Our target was a CENP-V/GFA domain-containing protein from Betaproteobacteria.

Target sequence: MSHKFEGGCAHIRTHSDHAPIDNHICHGAATQRVTGQASAQVAYFNHDELVVENIDLVERQPFDSEDPSNPLVFATCRTCNAPIMIGDKLGRIRGVIPALMGYDASFPSATYHANRGPAASGTAPDDGLPVHAGLRPDFVWPPEM

Starting binder sequence: MELFDDEKLEAYIRRLVEEEGDEDARELLEAFLRFAPSGPGYQGEFIHYMKRKNRRGFEILMRFMRENPQ

Here is the predicted structure of the unmutated complex.
Amino acid sequence: MSHKFEGGCAHIRTHSDHAPIDNHICHGAATQRVTGQASAQVAYFNHDELVVENIDLVERQPFDSEDPSNPLVFATCRTCNAPIMIGDKLGRIRGVIPALMGYDASFPSATYHANRGPAASGTAPDDGLPVHAGLRPDFVWPPEM
Amino acid sequence: MELFDDEKLEAYIRRLVEEEGDEDARELLEAFLRFAPSGPGYQGEFIHYMKRKNRRGFEILMRFMRENPQ
């Protein structure tokens, strides 16, 4: 183990000693709605590699309220409404938005920009990272449960 | 879209509890009743929870899913 990441709220702690399997700056509309920002870092872990203490205390809603086919879930603490994790109804991953979900600056940096299509407005990224219209082309979802 | 039918699963588990007194089915039922009300998309987390918490209860769930595919 080369690192330890910790987040969550006072009621529900999240932590991992693994690197994420995907780590991007998301420009998608659902992330914009959730964060109120033009983009935000989103990282995915293999489901079992992000430990969530008190997982039975979350409330769930679709991550993308505008796309019912999107299997991702936004999970919050039922006590304090803190954002806790991005869930997956198919059980493949657990995800985080580090800045929103209580992680500090030691969380690994994103490696690319996701969900930025050719019609995107605003200043193009200039940080030298690749840009894709969806997830990176070589990303492979872990198996469903 | 759904990994299993909630109503069919509940009925199946309750039968195992009532007719066989199966303690692993009882734990599976208790977990189901905690997870199902938490909102849409709970099923994957519930399966993972059972796999870690009670292997025999998890096997009951997997048997149900195999016998009742969506």
């Amino acid at each position: 183990m080369s690192h330890k990441f910790e987040g969550g709220c006072a009621h529900i702690r999240t932590h991992s000693d693994h690197a994420p399997i995907d780590n991007h700056i998301c420009h998608g509309a659902a992330t914009q709605r959730v964060t109120g920002q033009a983009s935000a870092q989103v990282a995915y872990f293999n489901h079992d590699e992000l430990v969530v203490e008190n997982i039975d205390l979350v409330e769930r809603q679709p991550f993308d309220s505008e796309d019912p086919s999107n299997p991702l879930v936004f999970a919050t603490c039922r006590t304090c409404n803190a954002p806790i994790m991005i869930g997956d109804k198919l059980g493949r991953i657990r995800g985080v938005i580090p800045a929103l979900m209580g992680y500090d600056a030691s969380f690994p940096s994103a490696t690319y920009h996701a969900n930025r299509g050719p019609a995107a407005s605003g200043t193009a990224p200039d940080d030298g990272l690749p840009v894709h219209a969806g997830l990176r082309p070589d990303f492979v979802w872990p198996p469903e449960m | 879209m759904e990994l299993f039918d909630d109503e069919k699963l509940e009925a199946y588990i309750r039968r195992l509890v009532e007719e066989e007194g199966d303690e692993d089915a009882r734990e599976l039922l208790e977990a189901f009743l905690r997870f199902a009300p938490s909102g849409p998309g709970y099923q994957g987390e519930f399966i993972h929870y059972m796999k870690r918490k009670n292997r025999r209860g998890f096997e009951i769930l997997m048997r149900f899913m195999r016998e009742n595919p969506q």

Every structure and binding effect here was computed rather than measured in a laboratory.

## Design 1

We began with p.Tyr49Lys and p.Lys51Ala in the binder's third helix. Tyr49 grazed target Ile55, while Lys51 had no lasting contact. With these swaps, predicted binding appeared greatly diminished, and the starting binder remained our template. The variant found no reliable pose. Losing the aromatic ring may have mattered, but the swaps were not separated.

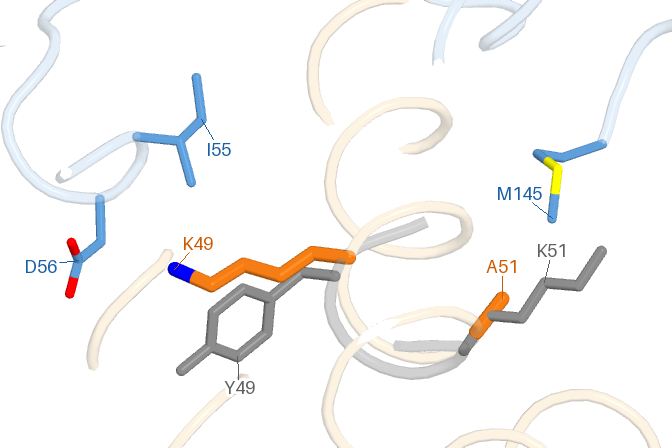
Swaps p.Tyr49Lys and p.Lys51Ala, overlaid on the template's pose near target Ile55, Asp56 and Met145, with old side chains gray, new ones orange and target residues blue. Dashes in these pictures mark polar contacts in a single prediction; some don't hold up in repeat predictions, and the text doesn't count them.

## Design 2

Next came p.Met1Gln and p.Val17Ala. Met1, at the binder's tip, brushed target Lys89, and Val17 in the first helix made no steady contact. The model returned essentially unaltered binding, so the template stayed. Gln1 brushed the same lysine and Ala17 remained uninvolved, suggesting both positions were peripheral.

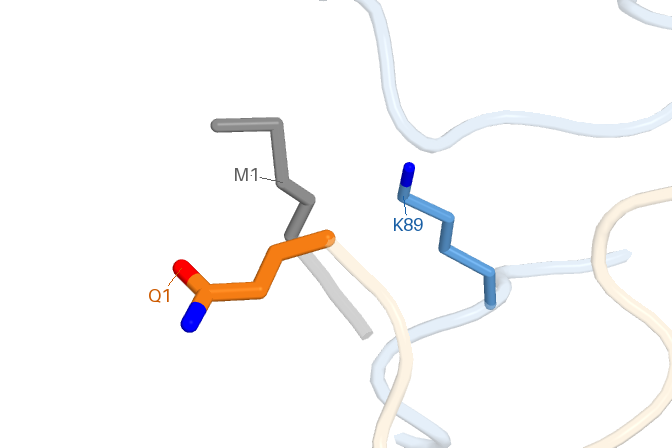
Swap p.Met1Gln beside target Lys89.

## Design 3

In the binder's opening loop, p.Leu3Trp replaced a leucine that lightly touched target Lys89 and Leu90. The swap was strongly favorable for predicted binding, and this became the template. Trp3 packed against target Met145, its broad ring probably reaching nonpolar surface that leucine covered poorly. Binder Arg34 and Pro40 also gained contacts, while Glu45 and His48 lost some.

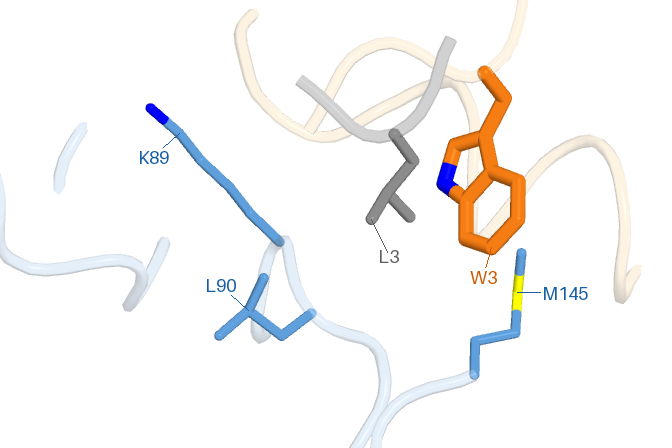
Swap p.Leu3Trp with target Lys89, Leu90 and Met145.

## Design 4

With p.Glu45Leu we came to a third-helix glutamate that hydrogen-bonded to target His47, packed on His47 and Ile55, and formed a salt bridge with Arg94. The modelled interaction lost much of its strength against the template, which we kept. No dependable pose emerged, presumably because leucine could supply neither the hydrogen bond nor the charge.

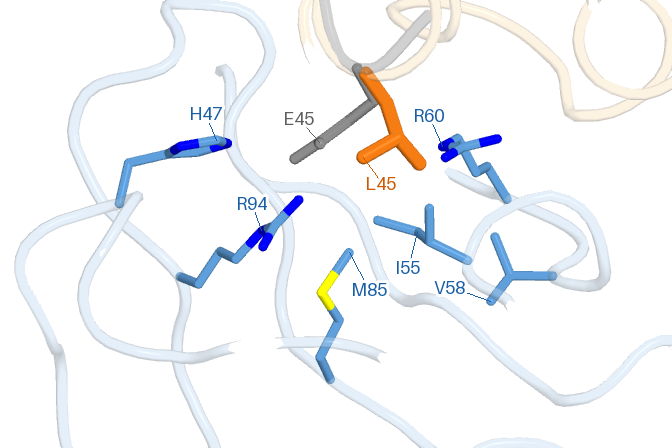
Swap p.Glu45Leu, overlaid on the template's pose near target His47, Ile55 and Arg94.

## Design 5

Here p.Trp3Leu was paired with p.His48Asn. Trp3 rested on target Met145, and His48, in the third helix, on target His47. Predicted binding appeared sharply diminished, and neither swap was retained. Leu3 only skimmed Met145, and Asn48 only skimmed His47 and Met145. Exchanging two rings for smaller side chains likely loosened the packing, though their shares were unclear.

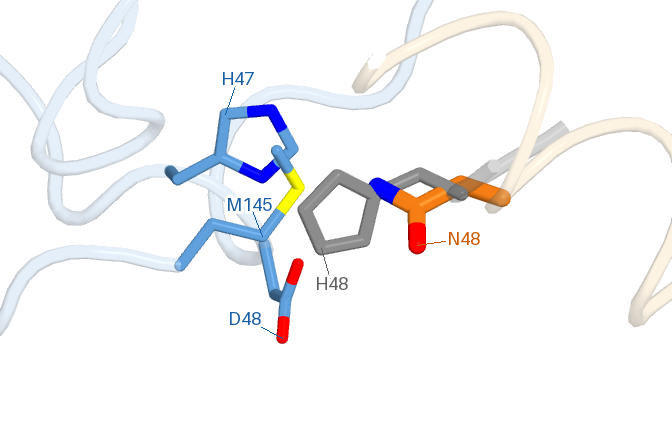
Swap p.His48Asn with target His47, Asp48 and Met145.

## Design 6

This design combined p.Met1Gln with p.Arg52Ile. Met1 now lay against target Leu90, while Arg52 in the third helix had no stable contact. The model gave improved binding, and both swaps entered the template. Gln1 still lay against Leu90 and Ile52 gained no partner, so the contacts did not explain the gain.

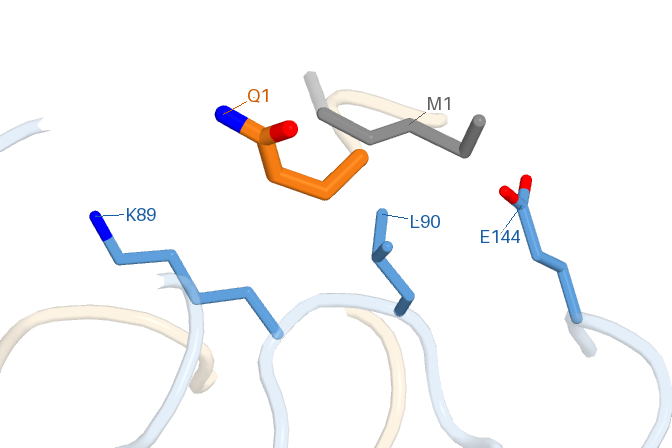
Swap p.Met1Gln with target Lys89, Leu90 and Glu144.

## Design 7

The second helix received p.Phe35Lys and p.Ser38Leu. Phe35 packed on target Ile55 and Asp56. Ser38 made two hydrogen bonds to target Arg60, one of them backbone to backbone. The pair was highly unfavorable for predicted binding and was dropped. No convincing pose remained; lost ring packing, a lost hydroxyl or both could have been responsible.

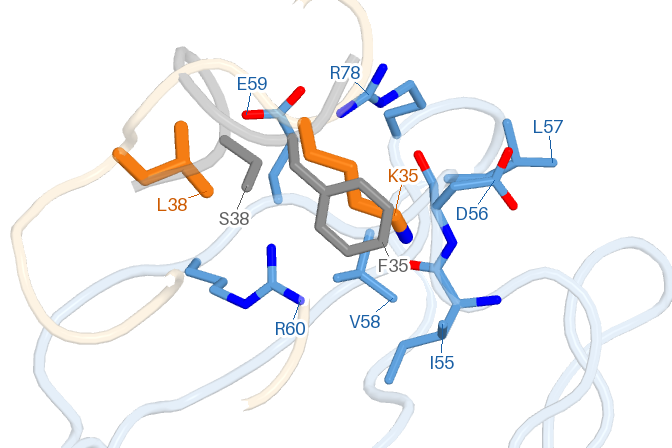
Swaps p.Phe35Lys and p.Ser38Leu, overlaid on the template's pose near target Ile55, Asp56 and Arg60.

## Design 8

The swap p.Ile47Val shortened a third-helix side chain that leaned on target Met145. The computed interaction kept roughly the strength of the template, which stayed in place. Val47 made no steady contact, and binder Glu45 lost its packing on target Ile55. Apparently isoleucine's extra carbon contributed little.

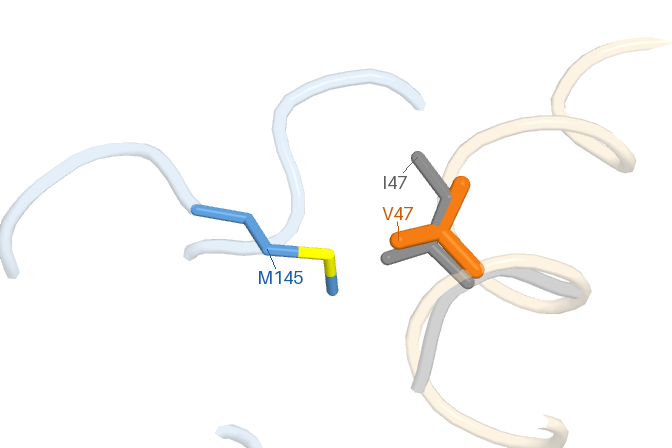
Swap p.Ile47Val beside target Met145.

## Design 9

Then p.Trp3Leu was tried alone, removing the ring that sat against target Met145. In its presence, predicted binding appeared diminished, and we kept tryptophan. Leu3 held no lasting contact, supporting the idea that this loop needed a large side chain to reach the target.

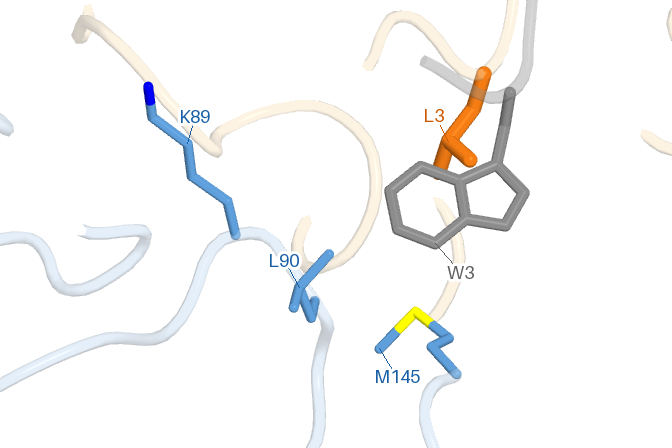
Swap p.Trp3Leu with target Lys89, Leu90 and Met145.

## Design 10

Now p.Phe35Met came with p.Glu45Phe. Phe35 covered target Ile55 and Asp56, while Glu45 engaged target His47, Ile55 and Arg94. The model reported severely impaired binding, leaving the template unchanged. The variant had no reliable pose. Losing the acid could have sufficed, as in design 4, so the effect of Met35 remained unknown.

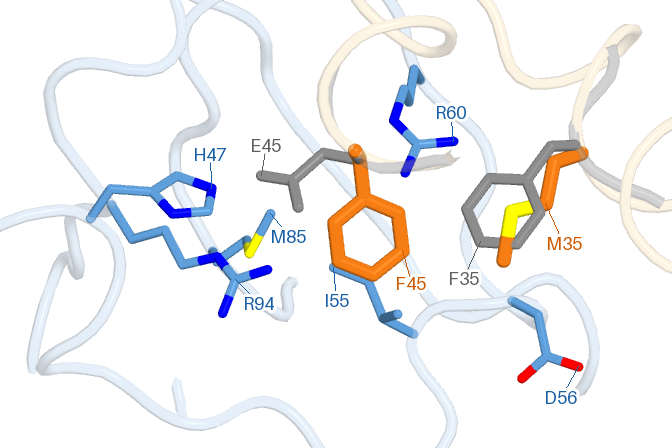
Swaps p.Phe35Met and p.Glu45Phe, overlaid on the template's pose near target His47, Ile55, Asp56 and Arg94.

## Design 11

We moved to p.Pro37Ala and p.Ile47Val. Pro37, in the second helix, just reached target Glu59, and Ile47 packed on target Met145. Together the swaps were favorable for predicted binding, and both joined the template.

Ala37 and Val47 kept those same contacts. Binder Trp3 gained a hydrogen bond to the backbone of target Leu90 and packing on Glu144, and binder Phe35 reached target Arg60, while binder Arg34 and Pro40 gave up their earlier gains. Since p.Ile47Val alone had been neutral, alanine may have helped by relaxing the helix, though it was never tested separately.

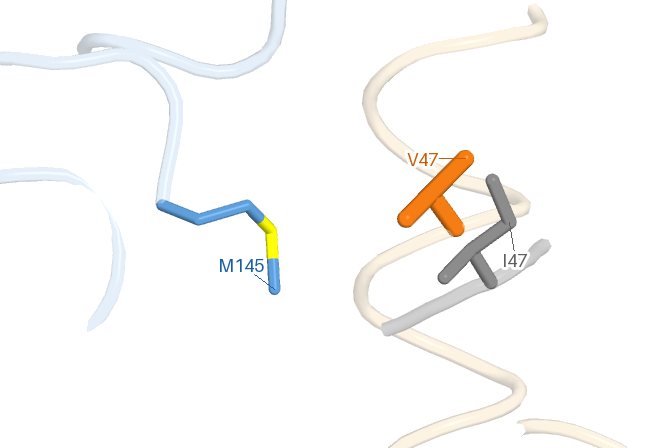
Swap p.Ile47Val next to target Met145.

## Design 12

The swap p.Glu45Met replaced the acid that bonded to target His47 and Arg94 and now packed on His47, Ile55 and Met85. The modelled interaction was far weaker than the template's, so glutamate stayed. No trustworthy pose formed, suggesting that a flexible chain of similar size could not stand in for the carboxylate.

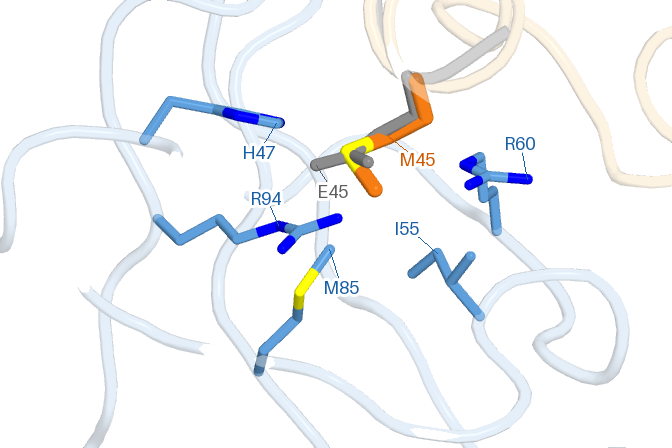
Swap p.Glu45Met, overlaid on the template's pose near target His47, Ile55, Met85 and Arg94.

## Design 13

Next were p.Lys51Leu in the third helix and p.Phe58Ile in the fourth. Both original residues packed against target Met145. Predicted binding appeared greatly diminished, and we set the pair aside. The model could not place this variant confidently. Shorter, branched side chains may have fitted poorly around the methionine, but neither was isolated.

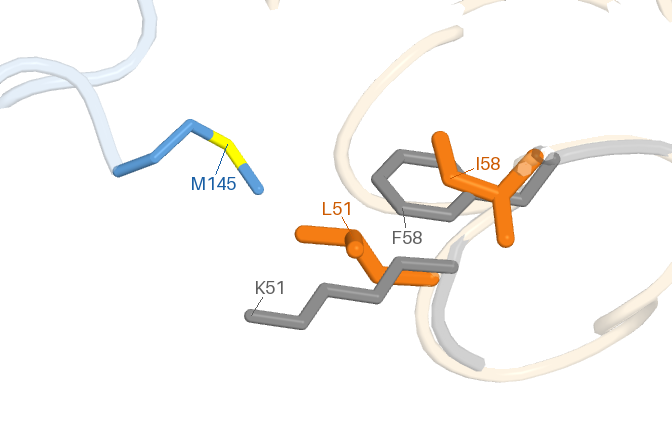
Swaps p.Lys51Leu and p.Phe58Ile, overlaid on the template's pose near target Met145.

## Design 14

Here p.Glu45Ile accompanied p.Phe58Tyr. Glu45 held its polar links to target His47 and Arg94, and Phe58 touched target Met145. The model showed heavily impaired binding, and the template stood. With no credible pose, the missing acid was again the likeliest cause, masking any effect of tyrosine's hydroxyl.

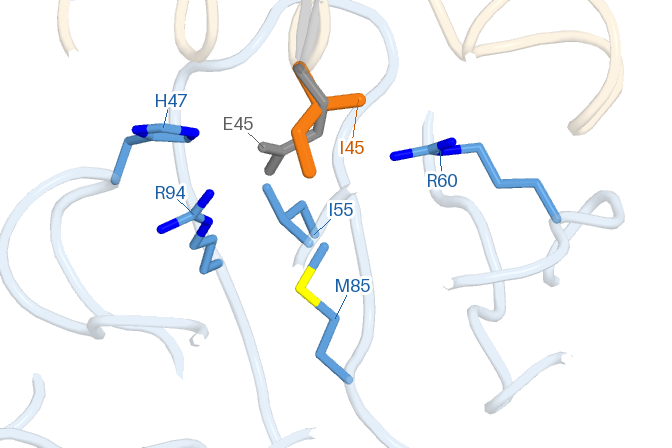
Swap p.Glu45Ile, overlaid on the template's pose near target His47, Ile55, Met85 and Arg94.

## Design 15

This design carried p.Gln1Trp and p.Phe35Lys. Gln1 had no persistent contact by now, whereas Phe35 packed on target Asp56 and Arg60. The combination was strongly unfavorable for predicted binding and was discarded. As in design 7, no reliable pose emerged. Lysine would have replaced a ring with a positive charge near Arg60, although Trp1 could also have contributed.

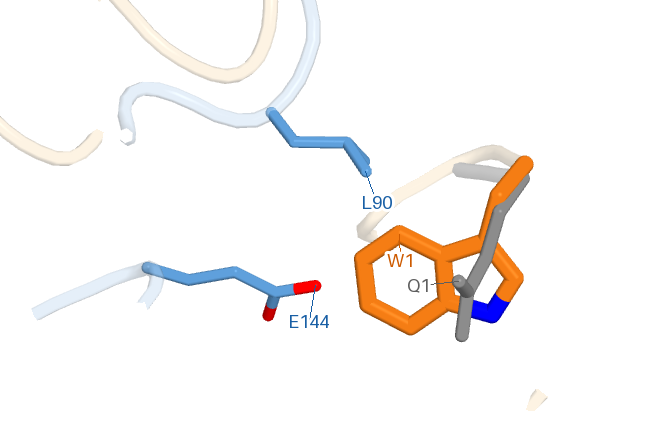
Swap p.Gln1Trp, overlaid on the template's pose near target Leu90 and Glu144.

## Design 16

On its own, p.Ser38Ile replaced the serine that was doubly hydrogen-bonded to target Arg60. The computed interaction fell far below the template's, and serine stayed. There was no dependable pose. Like leucine earlier, isoleucine lacked the hydroxyl and probably crowded the close approach of the two backbones.

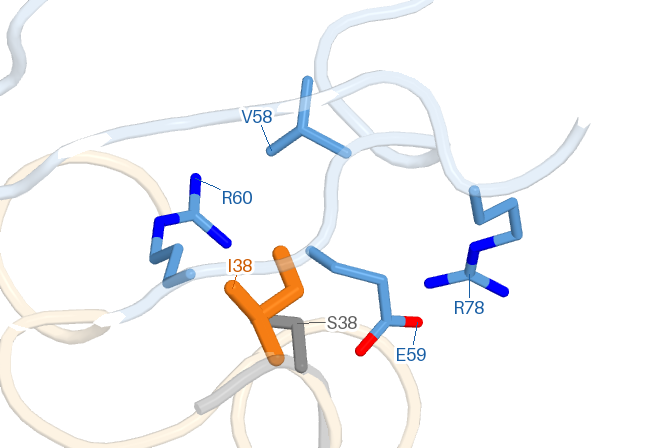
Swap p.Ser38Ile, overlaid on the template's pose near target Val58, Glu59 and Arg60.

## Design 17

With p.Glu45Lys, the charge facing target His47 and Arg94 was reversed. Predicted binding appeared sharply diminished, and the template was kept. Again no confident placement emerged. Lysine may have repelled Arg94, but the uncharged replacements had also fared badly, pointing to loss of the carboxylate as the shared cause.

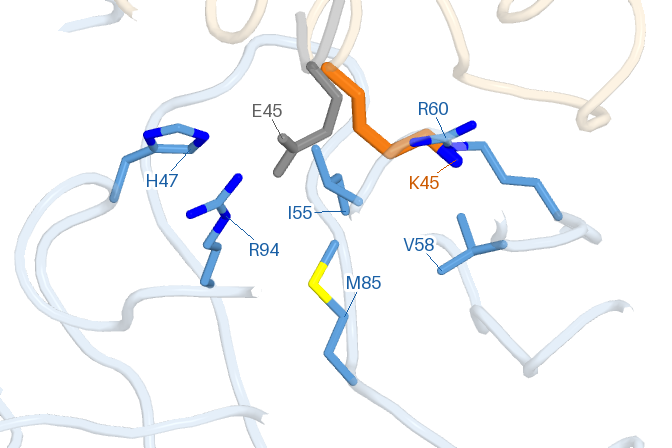
Swap p.Glu45Lys, overlaid on the template's pose near target His47, Met85 and Arg94.

## Design 18

In the loop before the third helix, p.Gly41Gln replaced a glycine that grazed target Arg60, Val73 and Lys89. The model gave severely impaired binding, so we retained glycine. The variant lacked a reliable pose. Perhaps there was no room for a side chain, or the turn needed glycine's backbone freedom.

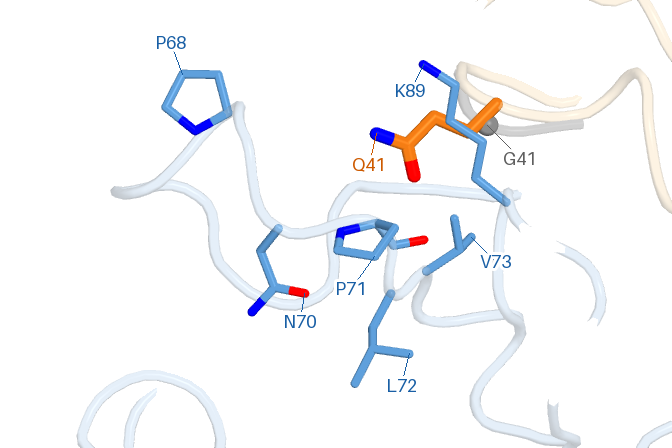
Swap p.Gly41Gln with target Pro71, Leu72, Val73 and Lys89.

## Design 19

The swap p.Tyr49Met removed a ring that now packed on target Ile55 and Asp56. It was markedly unfavorable for predicted binding and was not adopted. Met49 scarcely touched Ile55. Binder Phe35 and Pro40 shifted their packing, and Trp3 lost its hold on target Leu90 and Glu144. Together with design 1, this suggested that a flexible chain could not brace the interface as tyrosine did.

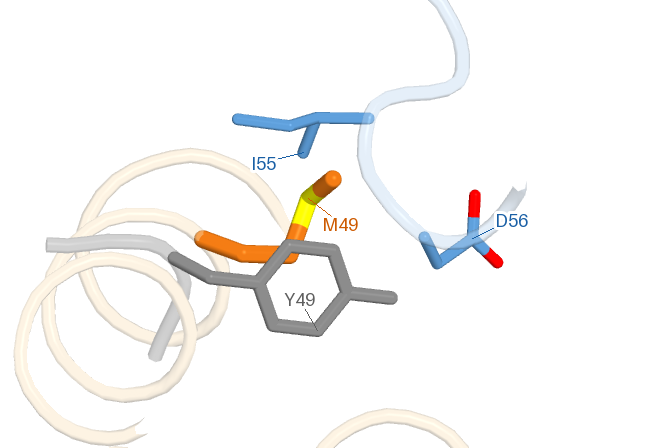
Swap p.Tyr49Met with target Ile55 and Asp56.

## What the target wanted

Design 11 was the best overall, with a confidently modelled interface and predicted binding far better than at the start. It carried p.Met1Gln, p.Leu3Trp, p.Pro37Ala, p.Ile47Val and p.Arg52Ile.

Final binder sequence: QEWFDDEKLEAYIRRLVEEEGDEDARELLEAFLRFAASGPGYQGEFVHYMKIKNRRGFEILMRFMRENPQ

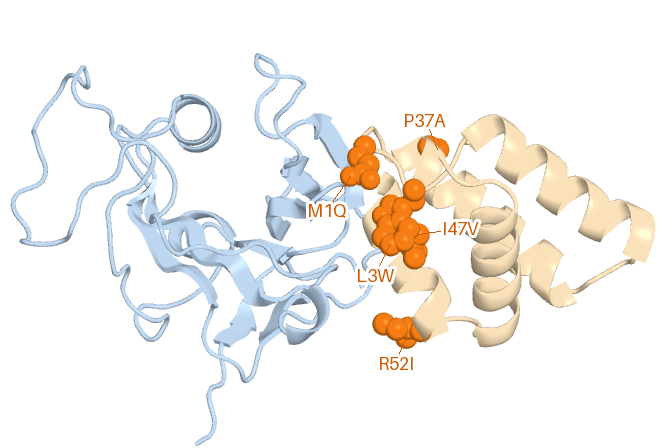
The final complex, with the target pale blue, the binder pale orange and side chains that differ from the start as orange spheres.

The predictions favored a binder with Glu45 facing target His47 and Arg94, a small, hydrogen-bonding Ser38 against target Arg60, and glycine at position 41. They favored rings too: Trp3 on target Met145 and Tyr49 on target Ile55 and Asp56. Binder Phe35 near target Asp56, and His48, Lys51 and Phe58 around target Met145, also seemed worth keeping, though they were only changed in pairs. Binder Arg34's salt bridge to target Asp56 and Gly44's backbone bond to target Lys89 went untested, while binder positions 1, 17 and 47 appeared tolerant.

Above all, the predictions argued against removing the acid at binder position 45, adding bulk at 38 or 41, and trading the rings at 3 or 49 for smaller, nonaromatic side chains.